Q: A tryptophan sits on a loop of the target, a bacterial glutaredoxin, beside strands and helices bearing glutamates and hydrophobic side chains. A nanobody is modelled against this surface.

The target sequence: MSDVKERIEKILEEHKAVLFMKGTPSFPQCGFSMRASAILQELGADYFAVDVLEDPEIREGIKVFGNWPTIPQLYVNKELLGGSDILMEMFETGELKAALEA

The starting nanobody: QVQLQESGGGLVQAGGSLRLSCAASGSLEKFIRVGWYRQAPGKQREFVAISIRKLLVYAGSVKGRFTISRDNAKNTVYLQMNSLEPEDTAVYYCNVRTPYYHYWGQGTQVTVSA

The predicted pose of the binder on its target:
């Protein structure tokens, strides 16, 4: 049974931190994804990156799953923290580091 | 528009406890993040505790002493503050966020005397 929700849930079960992004951390394909991955790199975070450009079902499915209209999306312990702008705010306040360590 | 009303602040001696409440005028389930922030005189506002749905996150200075919780039936967020120290003296603000907006309460003063 192929269900994009189940596929997303499996990824979130297998990894504490997951970034759904356009491109990869080595080759981000948009400025918002670039900023999100750069923030995580600056923190030295251990995270799994999912390139949604390689999987159109996940690209559209993650927006429904998170009830969040854009890419990137960062999940920690299966909870959506936000996209690029919220991650920048959380990075600046120390909230992001604390969330990754929670 | 969401209205937030904090209560439960006051004067307490070091080592004491207080429980802050933040009543929201709408369903808390709509917000991706709810939390408590504080601002001491002459300092920048800092986060204290946030709840991202089931994920609870604490500033290092309060971890183990403070607990955030919520009661969705009452649309209320709580901050239980134990083992209070003079350094916890600040105005405490409730904050909630959607993907597009965030809303702040007016604040409640907490003063911890030595």
């Amino acid at each position: 049974m192929s269900d994009v929700k189940e596929r997303i849930e499996k990824i979130l079960e297998e990894h504490k931190a997951v970034l759904f992004m356009k491109g990869t951390p080595s080759f981000p394909q948009c400025g918002f994804s670039m900023r999100a991955s750069a923030i995580l790199q600056e923190l030295g975070a251990d995270y799994f990156a999912v390139d949604v450009l390689e999987d159109p079902e996940i690209r559209e499915g993650i927006k429904v799953f998170g009830n969040w209209p854009t890419i990137p999306q960062l999940y920690v312990n299966k909870e959506l923290l936000g996209g690029s702008d919220i991650l920048m705010e959380m990075f600046e306040t120390g909230e992001l580091k604390a969330a990754l360590e929670a | 528009q969401v209205q937030l009303q904090e209560s439960g602040g006051g004067l307490v001696q070091a080592g004491g406890s207080l429980r802050l409440s933040c009543a929201a005028s709408g369903s808390l389930e709509k917000f991706i993040r709810v939390g408590w922030y504080r601002q001491a005189p002459g300092k920048q506002r800092e986060f204290v505790a946030i709840s991202i749905r089931k994920l609870l996150v604490y500033a290092g200075s309060v971890k183990g002493r403070f607990t955030i919780s919520r009661d969705n039936a009452k649309n209320t967020v709580y901050l239980q503050m134990n083992s209070l120290e003079p350094e916890d003296t600040a105005v405490y603000y409730c904050n909630v966020r959607t993907p597009y907006y965030h809303y702040w309460g007016q604040g409640t003063q907490v003063t911890v005397s030595a």

How do they meet?

A: The structures and all effects on binding here come from prediction, not laboratory testing. Numbering is sequential along each chain, with no antibody scheme, and residues are the nanobody's unless marked as the target's.

CDR1 and CDR3 flank target Trp68, and Arg97 forms a salt bridge with target Glu89. Arg33, Tyr37, Phe47 and Ile50 surround target Glu95, while Ile52 and Leu55 in CDR2 lie against the target's strands. Each design is compared with the reference, the best so far, initially this one.

Q: With Ile32→Val and Leu55→Ile, does the nanobody still hold on as well?

A: No, its predicted hold is far weaker. Val32 keeps the contact with target Trp68. Leu55 rests against target Val76, Asn77 and Glu79, whereas Ile55 misses Asn77. Branching nearer the backbone may fit poorly here, though neither substitution is tested alone.

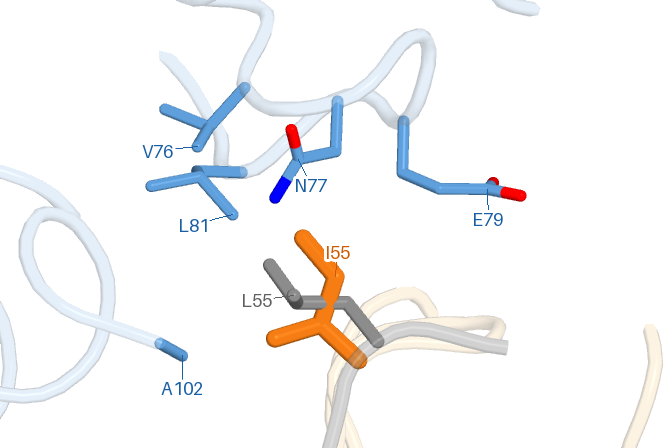
Leu55→Ile near target Val76, Asn77 and Glu79, with the old side chain gray, the new one orange and target residues blue. In every panel, a dashed line is a polar contact in that particular model; only those that persist from model to model count as bonds in the text.

Q: Suppose someone swaps in Lys30→Ala and Ile32→Asn. Is that an upgrade?

A: Yes, a predicted upgrade, and it becomes the reference. Position 30 in CDR1 has no lasting target contact either way. Position 32 gives up target Trp68 and only grazes target Leu80, so the contacts don't explain the gain.

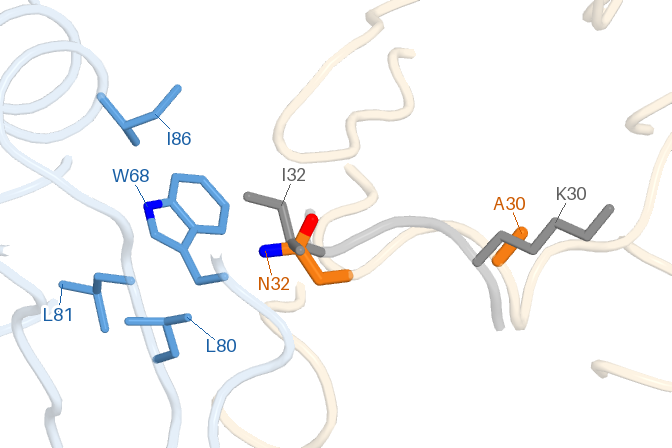
Ile32→Asn and Lys30→Ala, with target Trp68, Leu80, Leu81 and Ile86.

Q: Do Leu55→Gly and Tyr100→Gly change how it holds the target?

A: Yes, it is predicted to lose much of its hold. Gly55 has no side chain to replace the leucine's contacts, and position 100 in CDR3 trades a faint touch on target Pro69 for others on target Trp68 and Ile86. The nanobody shifts, and neighbouring CDR2 residues lose target Glu79 and Leu81, suggesting that Leu55 anchors this loop.

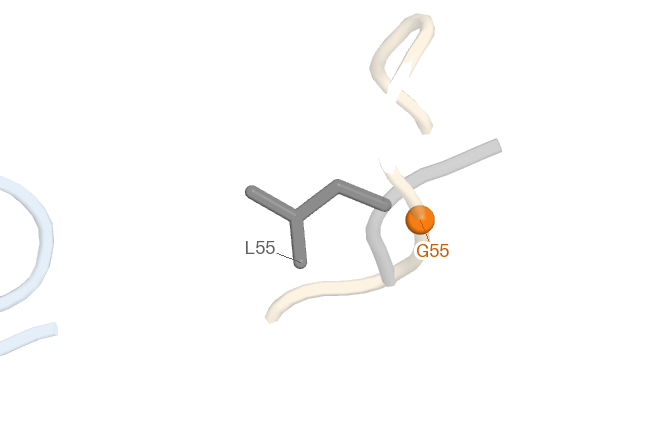
Leu55→Gly, with the old binder laid onto the new pose and no target residue close enough to draw.

Q: Does a design with Arg53→Gly and Pro99→Gln hold on as well?

A: Yes, and even better in the model, so it is the new reference. Gly53 in CDR2 keeps little of the arginine's contact with target Glu79, while Gln99 in CDR3 lies against target Trp68 as the proline does. Both substitutions free the backbone, which might help the loops settle.

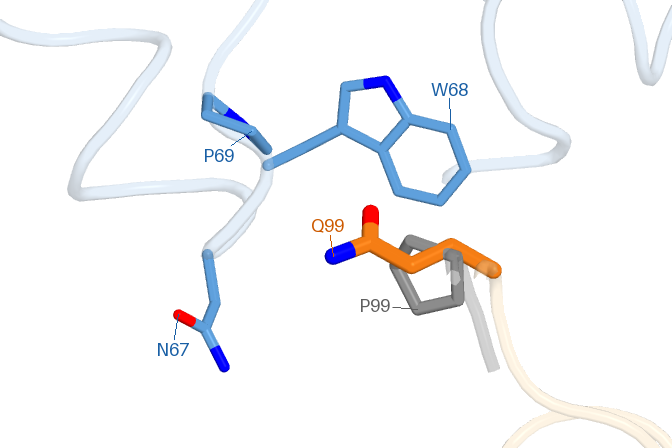
Pro99→Gln beside target Asn67, Trp68 and Pro69.

Q: Would Ile50→Asn with Gly53→His be an upgrade?

A: No, a large predicted downgrade. Asn50 adds a hydrogen bond to target Glu95, but framework Tyr37 no longer rests against that glutamate. His53, like the glycine, just brushes target Glu79. A hydrophobic neighbour for the glutamate's carbon stem may matter more than another polar partner.

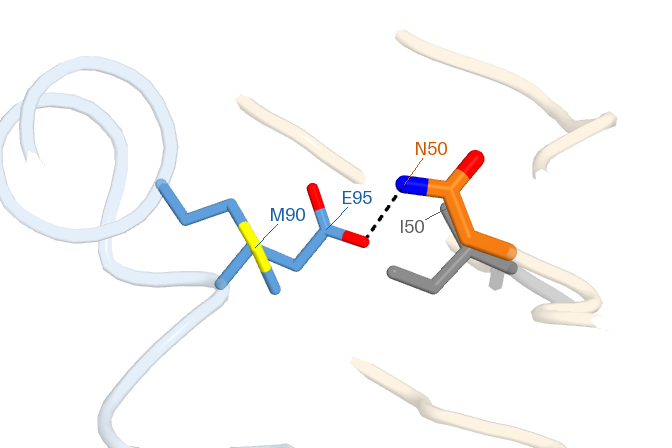
Ile50→Asn near target Met90 and Glu95.

Q: With Ile50→Thr and Val57→Ile, is the hold any different?

A: Yes, it is computed to weaken. Thr50 also hydrogen-bonds to target Glu95, and again Tyr37 loses its snug fit there. Ile57 in CDR2 covers target Ala98 and Ala99 as the valine does, so suspicion falls more on position 50.

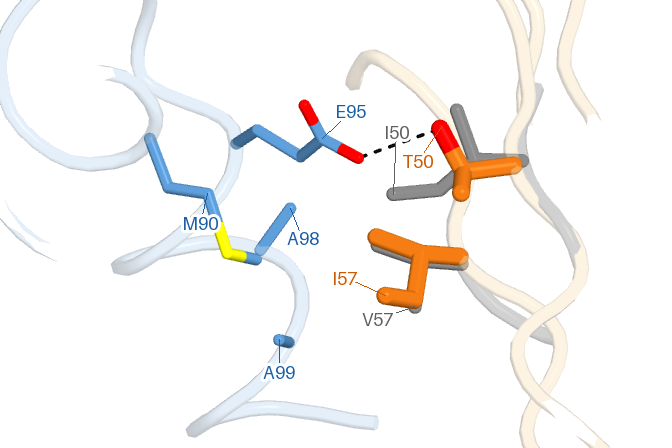
Val57→Ile and Ile50→Thr, with target Met90, Glu95, Ala98 and Ala99.

Q: Does it hold on as well with Ile50→Asn and Leu55→Thr?

A: No, far less well, the model predicts. Asn50 swaps its close fit against target Glu95 for a hydrogen bond, and Tyr37's fit goes too. The shorter Thr55 loses target Val76 and only skims target Asn77, Glu79 and Ala102. Both positions give up hydrophobic surface, a plausible cost.

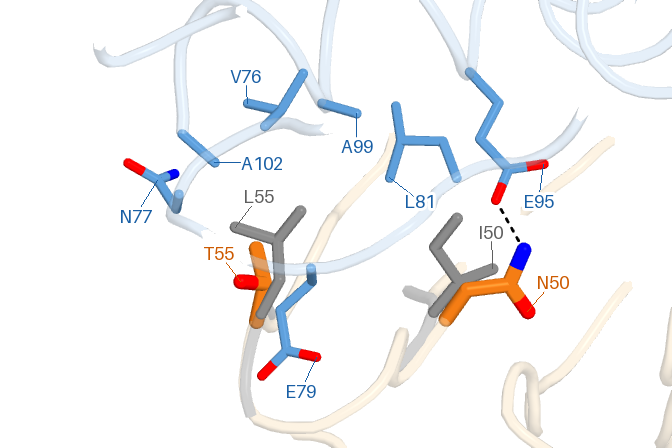
Leu55→Thr and Ile50→Asn, with target Val76, Asn77, Glu79 and Glu95.

Q: Suppose the substitutions are Ile52→Leu and Lys54→Leu. An upgrade?

A: No, a predicted downgrade. Leu52 still meets target Leu81, and position 54 still hydrogen-bonds to target Glu79 through its backbone. The contacts offer no explanation, though losing a positive charge near a glutamate could contribute.

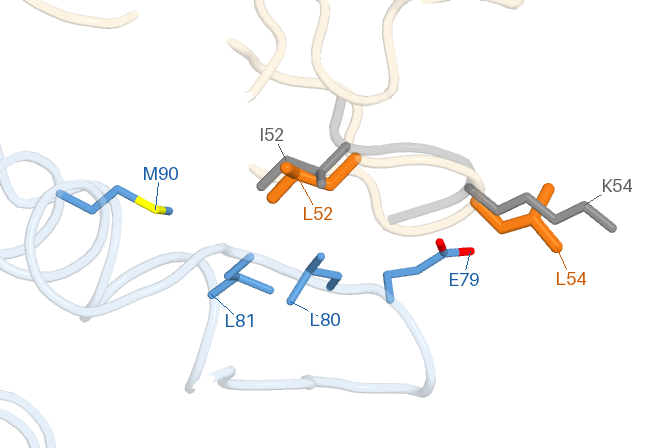
Ile52→Leu and Lys54→Leu near target Glu79, Leu80, Leu81 and Met90.

Q: Do Leu55→Arg and Leu56→Phe alter the hold?

A: Yes, the predicted hold drops sharply. Arg55 reaches target Asn77 and Glu79 but forms no salt bridge and leaves target Val76, a hydrophobic patch that presumably suits leucine better. Phe56 loses a marginal contact with target Ala102.

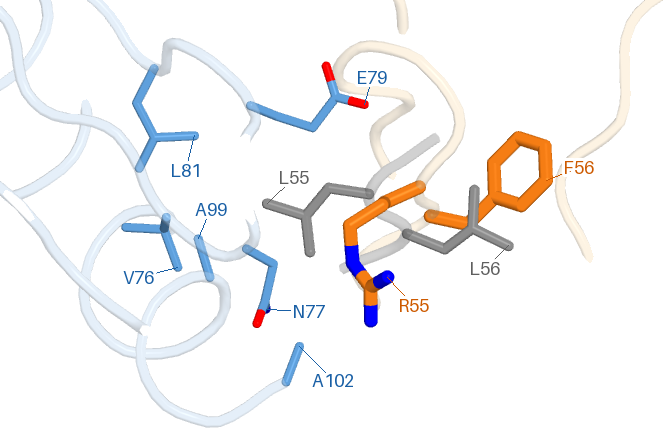
Leu55→Arg and Leu56→Phe, with target Val76, Asn77, Glu79 and Ala102.

Q: Does it still hold as well with Ile50→Met and Leu55→Ile?

A: No, the modelled hold is much poorer. Both side chains keep their partners, target Glu95 for Met50 and target Val76, Asn77 and Glu79 for Ile55, although framework Phe47 loses target Ala98. Hydrophobic character alone seems insufficient, and exact shape probably counts.

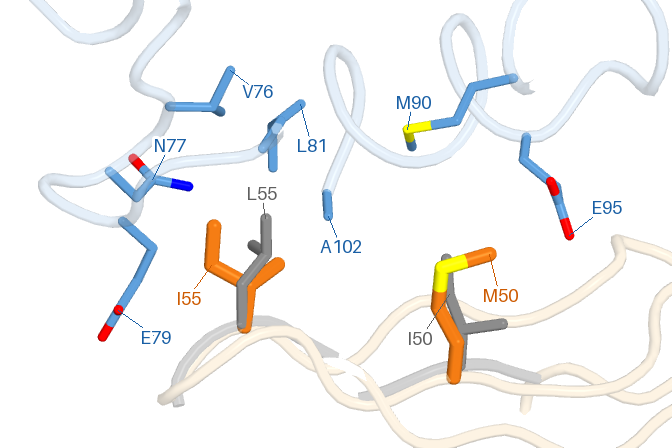
Leu55→Ile and Ile50→Met, with target Val76, Asn77, Glu79 and Glu95.

Q: Would Ile52→Lys with Leu55→Val be an upgrade?

A: No, a large predicted downgrade, and the complex is too uncertain for its contacts to be read. The substitutions put a charge where isoleucine meets target Leu81 and shorten the side chain facing target Val76. Either could unsettle CDR2.

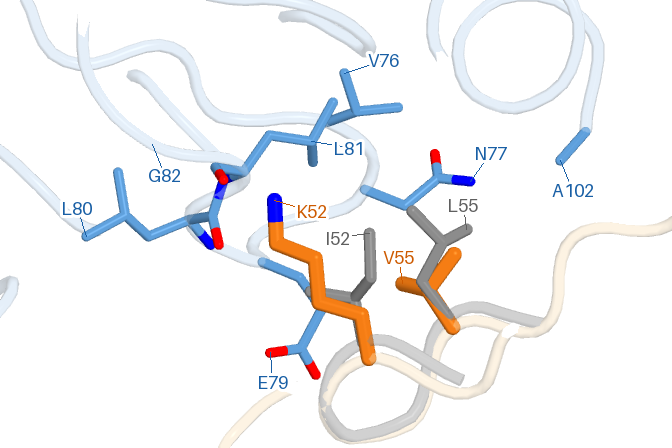
Leu55→Val and Ile52→Lys laid onto the reference's pose, with target Val76, Glu79 and Leu81.

Q: If Asn32→Phe and Val57→Gly go in, does it hold any differently?

A: Not really, the prediction is about the same, and the reference stays. Phe32 settles against target Trp68 and Ile86, where the asparagine only grazes target Leu80. Gly57 loses target Ala99 and most contact with target Ala98, while Leu55 trades target Asn77 for target Ala99 and Ala102. Gains and losses may cancel.

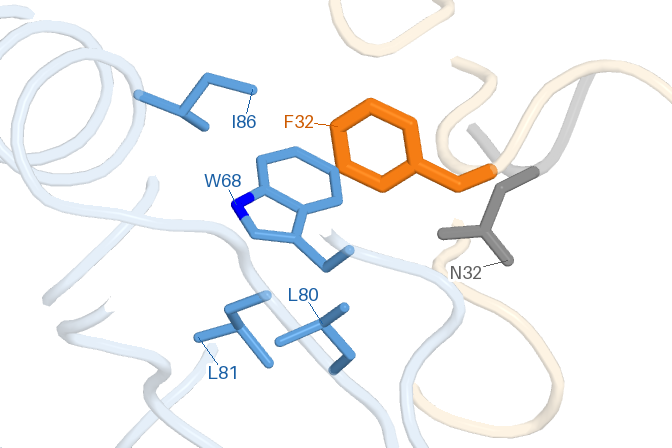
Asn32→Phe among target Trp68, Leu80, Leu81 and Ile86.

Q: Does the design with Arg33→Tyr and Gln99→Phe hold on as well?

A: No, less well by prediction. Tyr33 preserves the arginine's contact with target Met90 and its hydrogen bond to the backbone of target Leu81. Phe99 adds target Leu80 and Ile86 to target Trp68, but Tyr37 loosens against target Glu95. Removing a positive charge from this acidic neighbourhood may outweigh the added contacts.

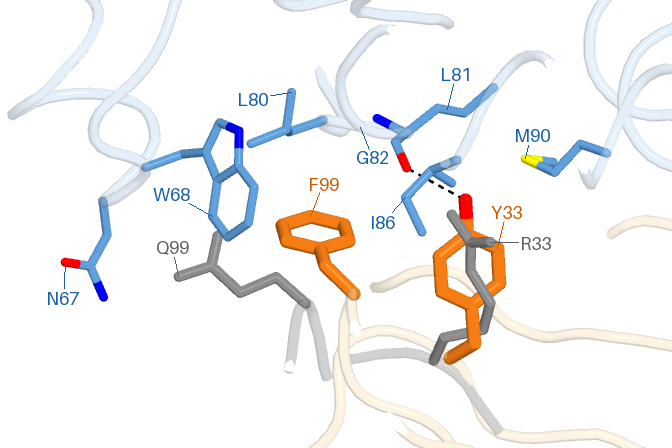
Gln99→Phe and Arg33→Tyr, with target Trp68, Leu80, Leu81, Ile86 and Met90.

Q: Suppose someone makes Leu56→Val and Tyr58→Trp. Is that an upgrade?

A: No, a computed downgrade. Before and after, these CDR2 positions merely brush target Ala102 and Ala98 respectively, leaving the loss unexplained.

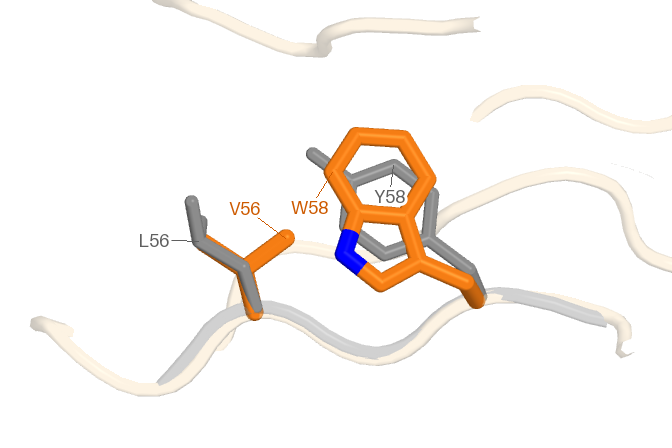
Leu56→Val and Tyr58→Trp, with no target residue close enough to draw.

Q: Do Gly53→Asp and Leu55→Tyr make a difference to the hold?

A: Yes, it is expected to be far weaker. Tyr55 keeps the leucine's partners, adds target Leu81, Ala99 and Ala102, and hydrogen-bonds to target Asn77 and the backbone of target Ala99. However, Asp53 brings a negative charge close to target Glu79, and Lys54 loses its backbone hydrogen bond there. Repulsion, the bulkier ring or both may displace the loop.

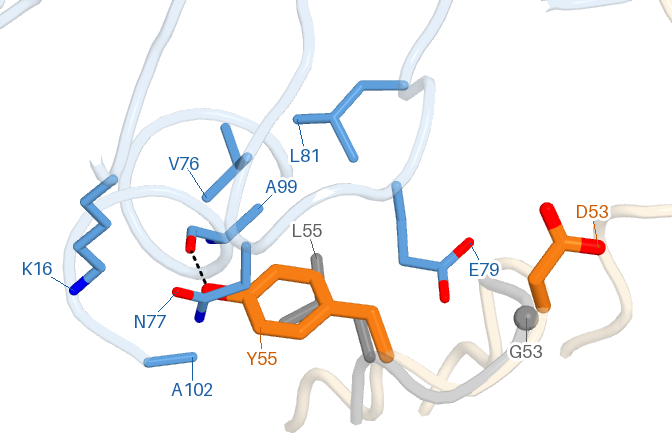
Leu55→Tyr and Gly53→Asp, with target Val76, Asn77, Glu79, Leu81 and Ala99.

Q: With Thr98→Gly and His102→Lys, does it hold on as well?

A: Yes, and the model has it holding better, making this the reference. Neither original CDR3 residue has a lasting target contact. Gly98 now lightly touches target Trp68 and Ile86, and Lys102 approaches target Glu89. Elsewhere, Asn32 gains hydrogen bonds to the backbone of target Leu80 and Leu81, and Arg33 a salt bridge with target Glu89. Flexibility and added positive charge may help both loops seat.

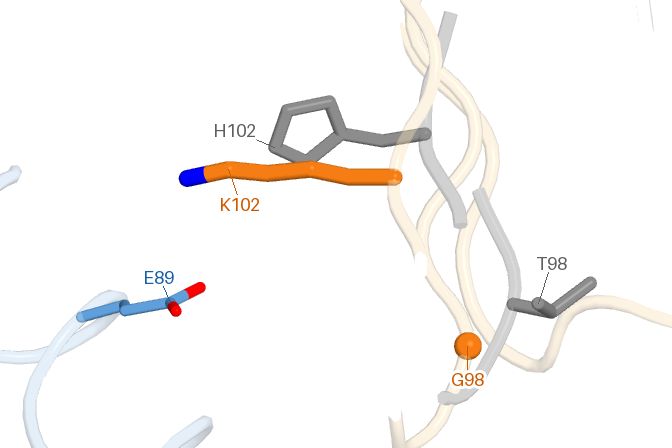
Thr98→Gly and His102→Lys, with target Glu89.

Q: Would Asn32→Trp with Arg97→Pro be an upgrade?

A: No, a predicted downgrade. Trp32 leans on target Leu80 but gives up target Trp68 and the asparagine's hydrogen bonds. Pro97 keeps only a trace of the contact with target Ile86. The salt bridges from positions 97 and 33 to target Glu89 disappear, and Gln99 leaves target Trp68 and Pro69. These losses plausibly add up.

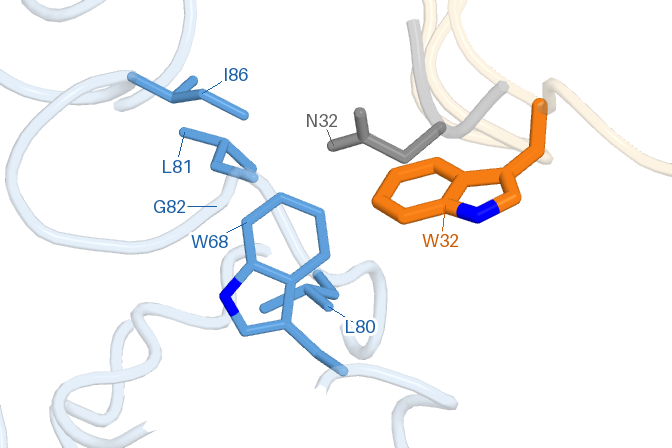
Asn32→Trp near target Trp68, Leu80, Leu81 and Ile86.

Q: With Asn32→Arg and Ile50→Asp, does the hold change?

A: Yes, it weakens in the prediction. Arg32 hydrogen-bonds to the backbone of target Gly66 instead of the strand. Asp50 sets a like charge beside target Glu95, which is probably unfavorable. Tyr37's fit there, Phe47's contact with target Ala98 and Arg33's salt bridge are all lost.

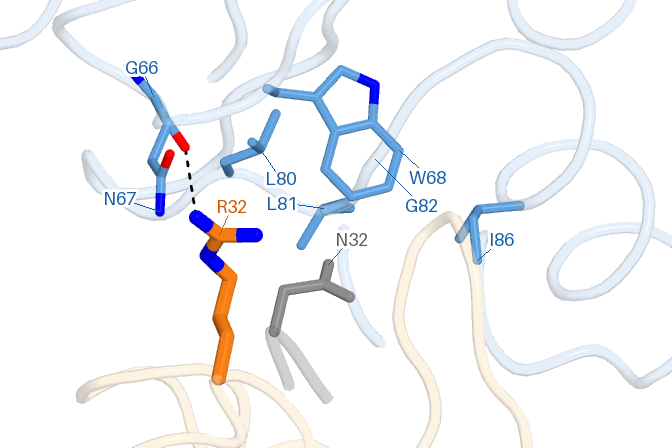
Asn32→Arg with target Gly66, Trp68, Leu80 and Leu81.

Q: Which design comes out best?

A: The one carrying Lys30→Ala, Ile32→Asn, Arg53→Gly, Thr98→Gly, Pro99→Gln and His102→Lys. It is predicted to bind far better than the start, with a confidently modelled interface in which Gln99 also hydrogen-bonds to target Thr70. The substitutions arrive in pairs, so none earns individual credit.

Its sequence: QVQLQESGGGLVQAGGSLRLSCAASGSLEAFNRVGWYRQAPGKQREFVAISIGKLLVYAGSVKGRFTISRDNAKNTVYLQMNSLEPEDTAVYYCNVRGQYYKYWGQGTQVTVSA

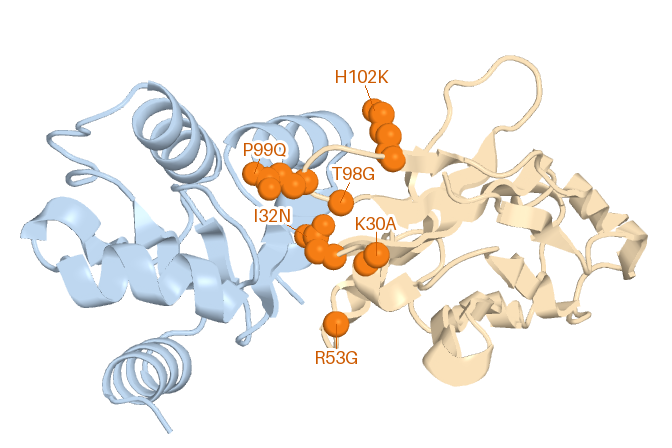
The whole final complex, with the target pale blue, the binder pale orange and side chains that differ from the start as orange spheres.

Q: What does this target want from a binder?

A: The predictions favor keeping the hydrophobic side chains of CDR2: Leu55 against target Val76 and Glu79, Ile52 against target Leu81, and Ile50 beside Tyr37 and Phe47 at target Glu95. Every design replacing one of them fares worse, although always with a second substitution.

They also favor positive Arg33 and Arg97 at target Glu89, Asn32 bonding to the strand backbone at target Leu80 and Leu81, and Gln99 against the target's Trp68 loop, with glycines at 53 and 98. They disfavor negative charges near target Glu79 or Glu95, polar residues at 50, and trading a well-fitted side chain for one that simply touches more of the target.